# Fitting a Nanobody to an Archaeal Glutaredoxin

This site on a glutaredoxin from a Candidatus Woesearchaeota archaeon posed a problem of mixed chemistry. Its helices, strands and loops set acidic side chains and polar backbone beside aromatic and aliphatic groups, so a binder had to cover greasy surface without stranding polar atoms. All structures and binding effects described here came from computational prediction, not from experiment.

Target sequence: MVHNITLYQFEDCPFCAKVRAKLEELNLEYEKVNVSRDREDETRVVLREKSNVSTVPVIDIDGEFIGDSDPIIQKLESMG

Starting nanobody: QVQLVESGGGLVQAGGSLRLSCVVSGSFTGVLRRGWYRQAPGKQRELVAAILPNLGSVYVDSVKGRFTISKDNAKKTVYLQMNSLKPEDTADYFCNLKLNDSSNEDVWGQGTQVTVSS

Predicted starting complex, target first:
């Protein structure tokens, strides 16, 4: 089963690293997008509107936006 | 290195249309944002429109319904279709890419002037 997955993240964020590790463990292909640390950047504003969280990581799985690493990992495990 | 070249600006009557083009050259690994910005004399540069990969397009309120940003990946070109132009749209228009690399580098074109006369 092929999913369209995008991870919005910082490279040096420990919670983002947890999500990346889970994606790799489950052999799920994804696009990694580095976002601005400025929470008023256009991408950050849109992510907050879609996910209802203001932080990273945020994942987009087939159009469903999920924030916070623990809910993300729970969702990924249900897919694998 | 990445370079941007804008074209399509000029003098137009209020109510008219222009199509701006931005040809992208060079190599890069990914893009966080493709955008058009504008700067009128004595004012700060402001976002006009942007394509946010996987998140859609955004517009400043003053141009919603009149301007459309689009891209053609085969031609490495970003477009801004500008309809129903008003004198307040008069500005230098700049193409921008924000790169998806460790620095999140902004790359800017040199601009193309749009002048809307009443």
């Amino acid at each position: 089963m092929v999913h369209n997955i995008t991870l919005y993240q910082f490279e040096d964020c420990p919670f983002c690293a947890k999500v990346r590790a889970k994606l790799e463990e489950l052999n799920l292909e994804y696009e990694k997008v580095n976002v601005s640390r400025d929470r008023e950047d256009e991408t950050r504003v849109v992510l907050r509107e879609k996910s209802n969280v203001s932080t990273v990581p945020v994942i987009d799985i087939d159009g469903e936006f999920i924030g916070d690493s623990d809910p993300i990992i729970q969702k990924l495990e249900s897919m694998g | 290195q990445v370079q941007l070249v804008e074209s399509g600006g000029g003098l137009v009557q209020a109510g008219g249309s222009l199509r701006l083009s931005c040809v992208v050259s060079g190599s890069f690994t990914g893009v966080l944002r493709r955008g058009w910005y504008r700067q009128a004399p004595g004012k700060q540069r402001e976002l006009v429109a942007a394509i946010l990969p996987n998140l859609g397009s955004v517009y400043v309120d003053s141009v919603k319904g009149r301007f459309t940003i689009s891209k053609d990946n085969a031609k490495k070109t970003v477009y801004l279709q500008m309809n129903s132009l008003k004198p307040e749209d008069t500005a230098d228009y700049f193409c921008n890419l924000k790169l998806n690399d460790s620095s999140n580098e902004d790359v800017w074109g040199q601009g193309t002037q749009v002048t809307v006369s009443s």

Residues are numbered sequentially along each chain, not by an antibody scheme. Mutations always refer to the binder, and each mutant was compared with its parent, the best design up to that point.

In the starting model, the binder's CDR1 placed Leu32 against target Asn34 and paired Arg33 with target Asp41 and Glu42. Binder framework Leu47 also touched Glu42. From CDR2, Leu52 lay on target Glu42 and Val46, Asn54 hydrogen-bonded to target Glu31, and Leu55 met target Tyr8, Val46, Leu47, Lys50 and Phe65. In CDR3, Asn100 bonded to the backbone of target Asn34.

## 1. L32I + L55N

L32I + L55N was predicted to be a large regression from the parent. The model could not place this mutant reliably, so no new contacts could be read. Isoleucine kept CDR1 position 32 hydrophobic, whereas asparagine brought a polar amide to the largely nonpolar target patch around Tyr8 and Phe65. The cost of burying that amide was a plausible cause, though the two mutations were not separated.

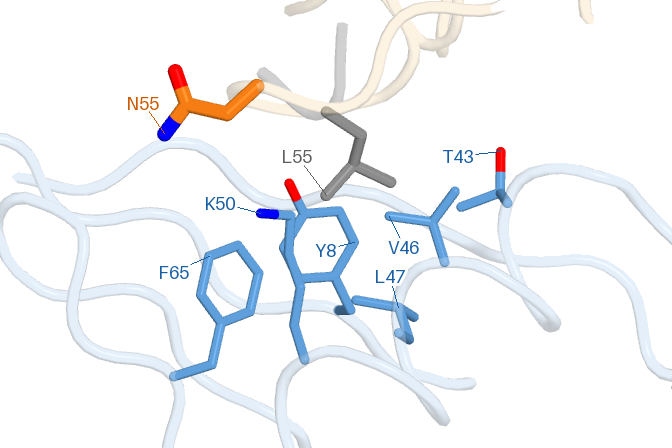
Close-up of L55N with target Tyr8, Val46, Leu47 and Phe65, showing the old side chain in gray, the new one in orange and target residues in blue. Throughout, dashed lines are the polar contacts of just the one model drawn; the text counts only contacts that most of the models share.

## 2. L32V

With L32V, the binder was predicted to hold the target more avidly. Leucine had rested on target Asn34, while the shorter valine packed against target Val33 and Thr43. Binder Asn104 in CDR3 also gained a hydrogen bond to the target's Asn34 backbone and contact with Val35. The smaller side chain may have found better nonpolar partners while leaving room for CDR3. This mutant became the parent.

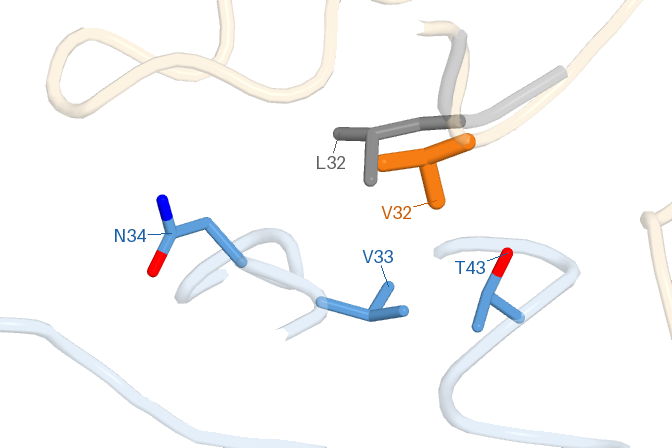
L32V with target Val33, Asn34 and Thr43.

## 3. D101T + S102P

The D101T + S102P mutant showed better computed binding. In CDR3, Thr101 lost the backbone hydrogen bond that aspartate had made to target Asn34, and Pro102, like serine, only grazed target Glu11 and Asn34. Binder Asn100 gained a bond to Asn34, while binder Tyr37 lost one to target Glu42. Removing a negative charge near an acidic surface or stiffening the loop could each have helped. Both mutations were carried forward.

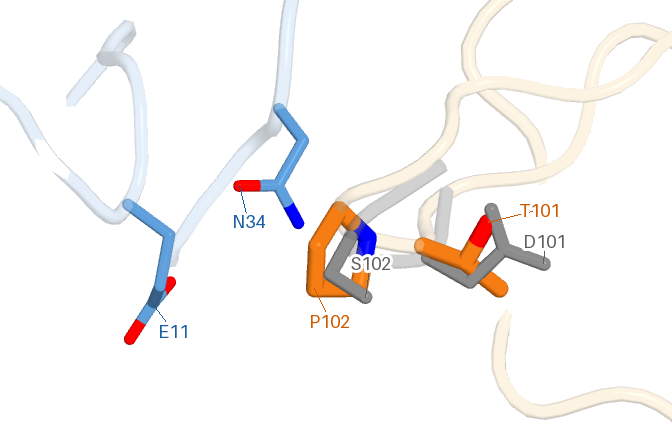
D101T + S102P with target Glu11 and Asn34.

## 4. N54H

Once N54H was introduced, the modelled interaction remained about the same. In this parent, CDR2 Asn54 only brushed target Thr6, Tyr8 and Glu31. Histidine packed against Glu31 and hydrogen-bonded to it, but the added contact brought no clear benefit, perhaps because it merely replaced bonds to water. The parent was retained.

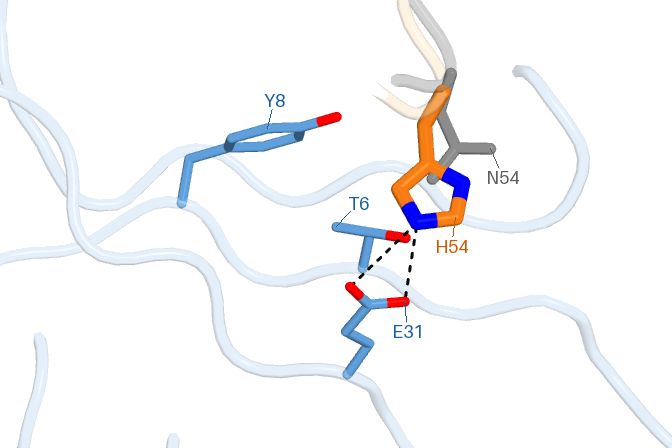
N54H with target Thr6, Tyr8 and Glu31.

## 5. K98E

K98E marked a steep fall from the parent in predicted binding. CDR3 Lys98 had made only slight contact with target Asp41, yet the mutant yielded no dependable complex. Charges act beyond touching distance, so a carboxylate here was probably repelled by the acidic target surface.

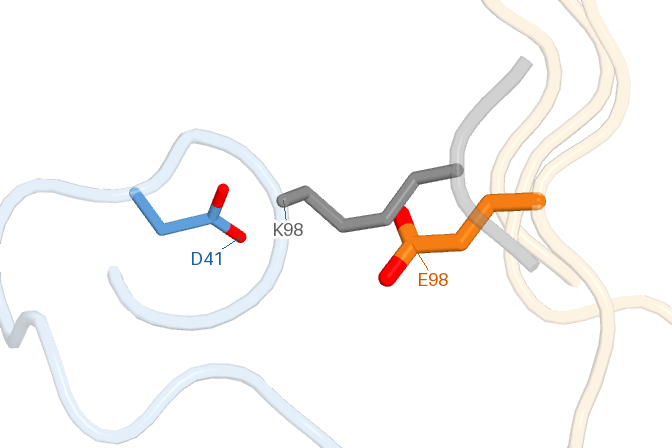
K98E with target Asp41.

## 6. P53R

With P53R, the binder was expected to bind far more avidly. CDR2 Pro53 had hardly reached target Tyr8, whereas arginine lay along target Glu31 and formed a salt bridge with it. Binder Asn54 gained hydrogen bonds to target Thr6 and Glu31, and Thr101 gained a backbone bond to target Asn34, although binder Val32 left target Thr43. The gain may have come from charge pairing, from a longer side chain covering Glu31, or from freeing the backbone of proline's ring. This mutant became the parent.

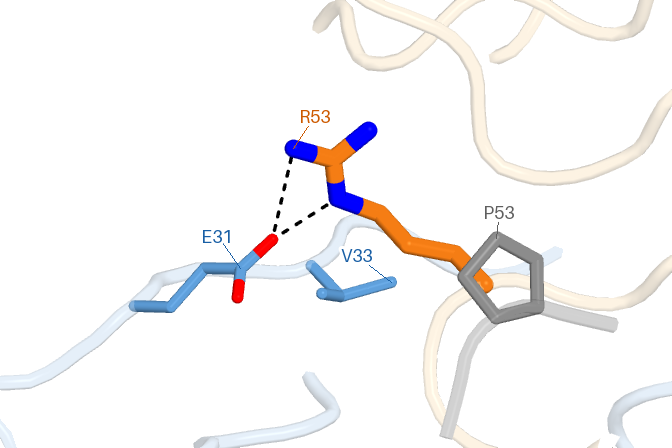
P53R with target Glu31 and Val33.

## 7. L55K + V58A + N100Q + P102S

The L55K + V58A + N100Q + P102S mutant showed much poorer predicted binding. No trustworthy pose emerged. Lysine brought a charge to the nonpolar patch held by Leu55, and glutamine lengthened a side chain that had bonded to target Lys32 and Asn34. Alanine and serine replaced residues touching target Val46 and Glu11, respectively. The first two changes looked the most disruptive, but none was isolated.

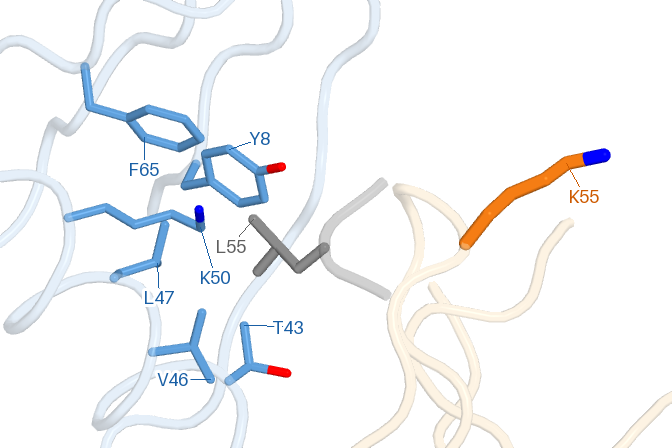
L55K laid onto the parent's pose, with target Tyr8, Val46, Leu47, Lys50 and Phe65.

## 8. K98E

Once K98E was introduced into the parent carrying Arg53, the computed interaction weakened sharply. This time a pose was obtained, with Glu98 close to the like charge of target Asp41. Binder Asn54 lost its bonds to target Thr6 and Glu31, and binder Asn104 lost its bond to the target's Ser36 backbone. New packing by Arg53 on target Val33 and Asn104 on target Asn34 did not compensate. The geometry supported repulsion as the explanation.

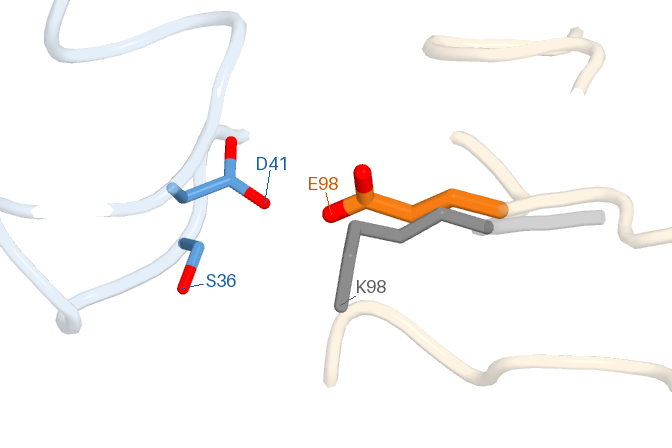
K98E with target Ser36 and Asp41.

## 9. R33K + L52V + L55F + P102I

R33K + L52V + L55F + P102I was a major step back from the parent in the predictions. Lys33 bridged both target Asp41 and Glu42, where arginine had bridged only Asp41 in this parent. Phe55 and Ile102 kept their predecessors' partners, and binder Asn54 switched its bond from target Thr6 to Tyr8. Val52, however, exchanged target Glu42 and Val46 for Thr43. Losing that helix packing may have mattered, but the contacts did not fully explain so large a decline.

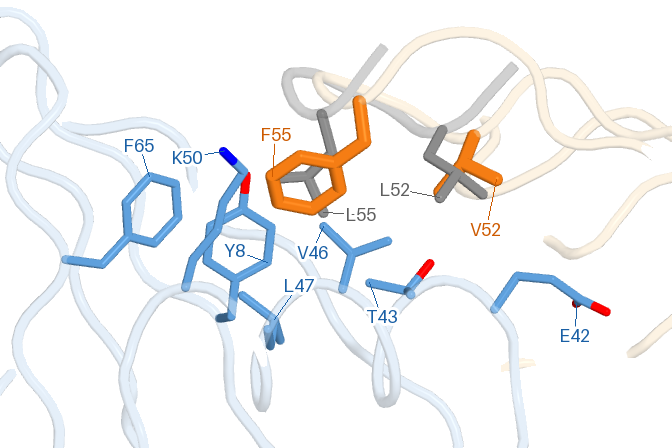
L52V + L55F with target Tyr8, Glu42, Thr43, Val46 and Phe65.

## 10. R33H + L52N + N100R + P102T

With R33H + L52N + N100R + P102T, the binder was predicted to bind far less avidly. Its placement was too uncertain to give contacts. Histidine, usually neutral, was a poor substitute in the salt bridge to target Asp41, and asparagine made position 52 polar beside target Val46. Bulky arginine replaced the amide bonded to target Asn34, while threonine removed the proline on target Glu11. Any of these could have contributed.

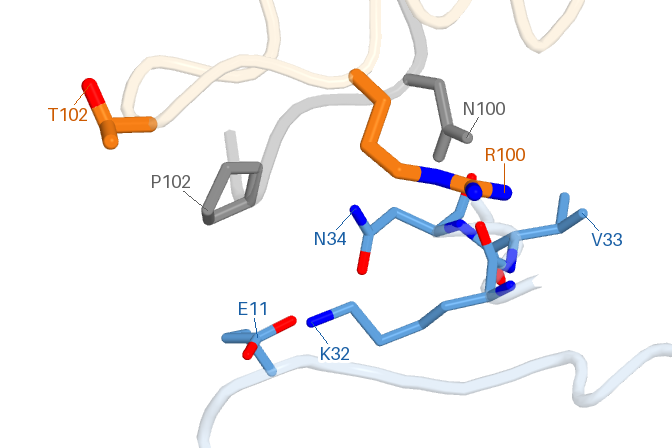
N100R + P102T laid onto the parent's pose, with target Glu11, Lys32 and Asn34.

## 11. N100G

The N100G mutant showed far poorer modelled binding. Binder Asn100 had hydrogen-bonded to the backbone of target Lys32 and Asn34 and made a further bond to Asn34. Glycine removed the side chain and added flexibility, and no convincing pose remained. This single mutation suggested that the asparagine anchored CDR3 to the target strand.

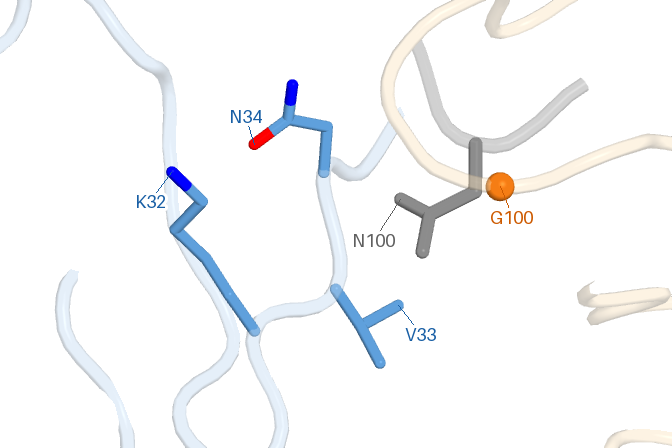
N100G with target Lys32, Val33 and Asn34.

## 12. L52M + R53F + T101I + N104H

Once L52M + R53F + T101I + N104H was introduced, the predicted interaction weakened greatly. The model settled on no reliable arrangement. Phenylalanine could not form the salt bridge to target Glu31, and histidine replaced an amide bonded to the target backbone at Asn34 and Ser36. Methionine altered the shape facing target Val46, and isoleucine added bulk near target Asn34. Their separate effects remained unknown.

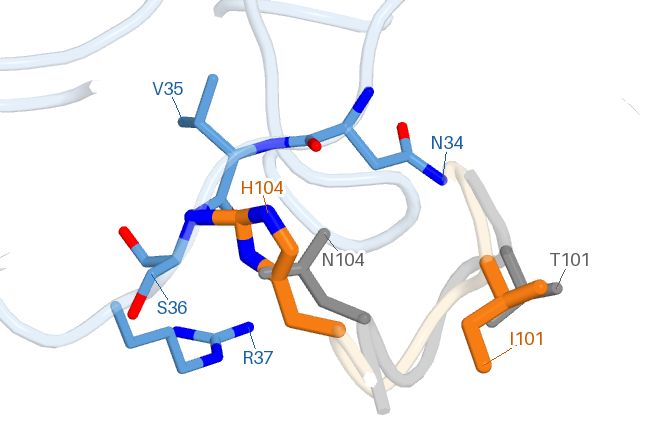
T101I + N104H with target Asn34, Val35 and Ser36.

## 13. L52R

L52R was computed to be a severe regression from the parent. Leucine had packed against target Glu42 and Val46, and arginine left no credible pose. Although a nearby glutamate might seem to invite a positive charge, this position apparently needed leucine's particular nonpolar shape. That reading also fitted the mutants containing valine, asparagine or methionine here.

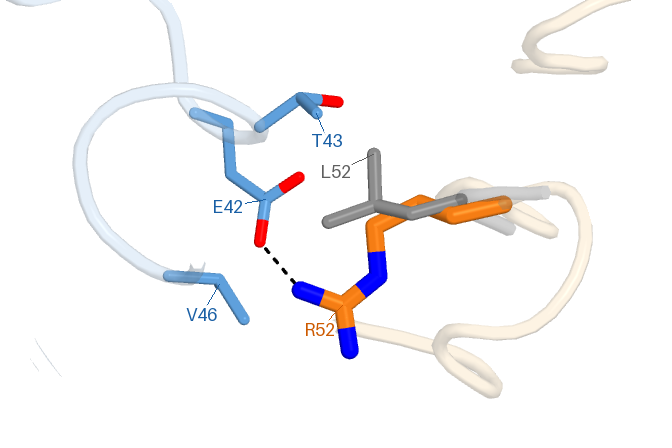
L52R with target Glu42, Thr43 and Val46.

## 14. N100D

With N100D, the binder was expected to bind less avidly. Aspartate kept the bonds to target Asn34 but lost the one to the target's Lys32 backbone. Binder Thr101 also lost its backbone bond to Asn34, while binder Val32 and Lys98 gained packing on target Thr43 and Asp41, respectively. Aspartate matches asparagine in shape but its side chain cannot donate a hydrogen bond, which may explain a real loss that was milder than with glycine.

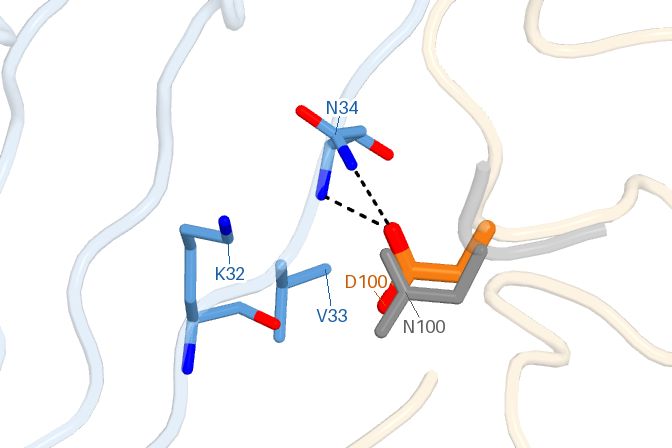
N100D with target Lys32, Val33 and Asn34.

## 15. F28Y + T29S + R53L + N54G

The F28Y + T29S + R53L + N54G mutant showed essentially unchanged predicted binding. CDR1 positions 28 and 29 made no lasting target contact before or after. Leu53 gave up the salt bridge but packed on target Glu31 and Val33, and its backbone bonded to target Tyr8. Gly54 lost the bonds to target Thr6 and Glu31, only skimming Tyr8 and Asp60. Packing and a backbone bond apparently offset the losses, so the salt bridge was not indispensable. The parent was retained.

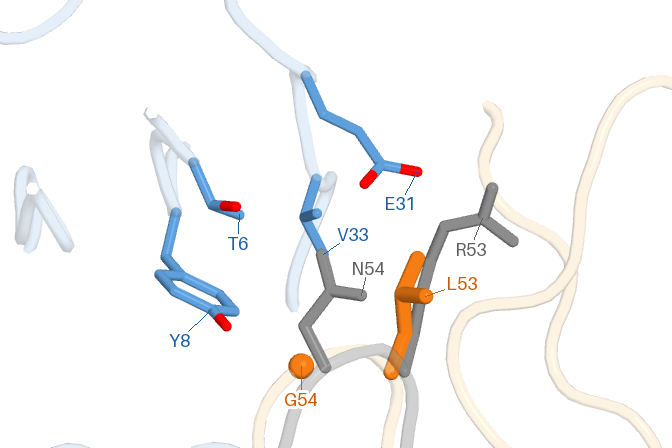
R53L + N54G with target Thr6, Tyr8, Glu31 and Val33.

## 16. L52N + P102I

Once L52N + P102I was introduced, the modelled interaction became much weaker. Ile102 still lay on target Glu11, but Asn52 left target Glu42 and Val46 to pack against Thr43 and hydrogen-bond to it. The binder shifted, its Asn54 losing bonds to target Thr6 and Glu31 and its Asn100 losing one to target Asn34. Position 52 was the likelier cause, with a new polar contact failing to replace nonpolar packing.

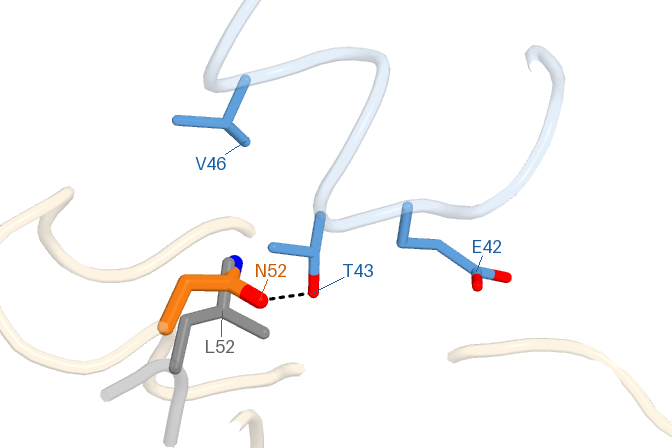
L52N with target Glu42, Thr43 and Val46.

## 17. G30S + V31A + R34E + N54H

G30S + V31A + R34E + N54H was a predicted improvement on the parent. His54 kept the hydrogen bond to target Glu31 and packed on target Thr6 instead of bonding to it. In CDR1, Ser30 came lightly against Glu31, while positions 31 and 34 remained without persistent contacts. Binder Thr101 lost its backbone bond to target Asn34. The contacts did not account for the gain, and N54H alone had made little difference in an earlier parent. All four mutations were kept.

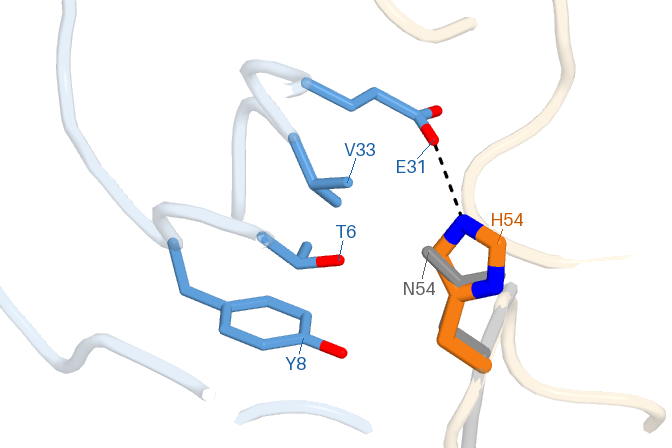
N54H with target Thr6, Tyr8, Glu31 and Val33.

## What the target wanted

Mutant 17 was the best design overall, carrying G30S + V31A + L32V + R34E + P53R + N54H + D101T + S102P. Its interface was modelled with confidence, and its predicted binding was far better than that of the starting nanobody.

Final sequence: QVQLVESGGGLVQAGGSLRLSCVVSGSFTSAVREGWYRQAPGKQRELVAAILRHLGSVYVDSVKGRFTISKDNAKKTVYLQMNSLKPEDTADYFCNLKLNTPSNEDVWGQGTQVTVSS

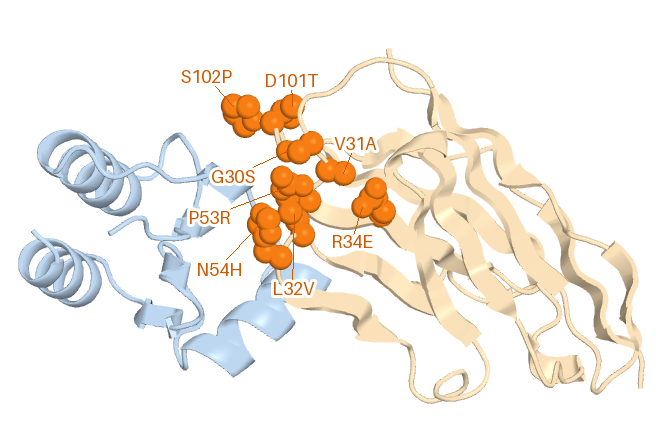
The final complex, with the target in pale blue, the binder in pale orange and side chains that differ from the start as orange spheres.

The predictions favored two leucines in CDR2: Leu52 against target Glu42 and Val46, and Leu55 in the patch around target Tyr8 and Phe65. Every mutant that replaced either fared much worse, although only L52R was tested alone. In CDR1, the compact Val32 suited target Val33.

Along the target's Lys32 to Ser36 stretch, the models favored neutral amides able to bond to backbone, with firm evidence for binder Asn100 and less direct evidence for Asn104. Around the target's acids, they favored binder Arg33 facing Asp41 and Glu42, and Arg53 with His54 at Glu31, although leucine and glycine served about as well as arginine and asparagine at 53 and 54 in one combination.

The predictions argued against acids at binder positions 98 and 100, removal of the side chain at 100, and polar or charged replacements for either CDR2 leucine. Charge seemed to matter according to its location, since the best design accommodated a glutamate at binder position 34, which made no lasting contact with the target.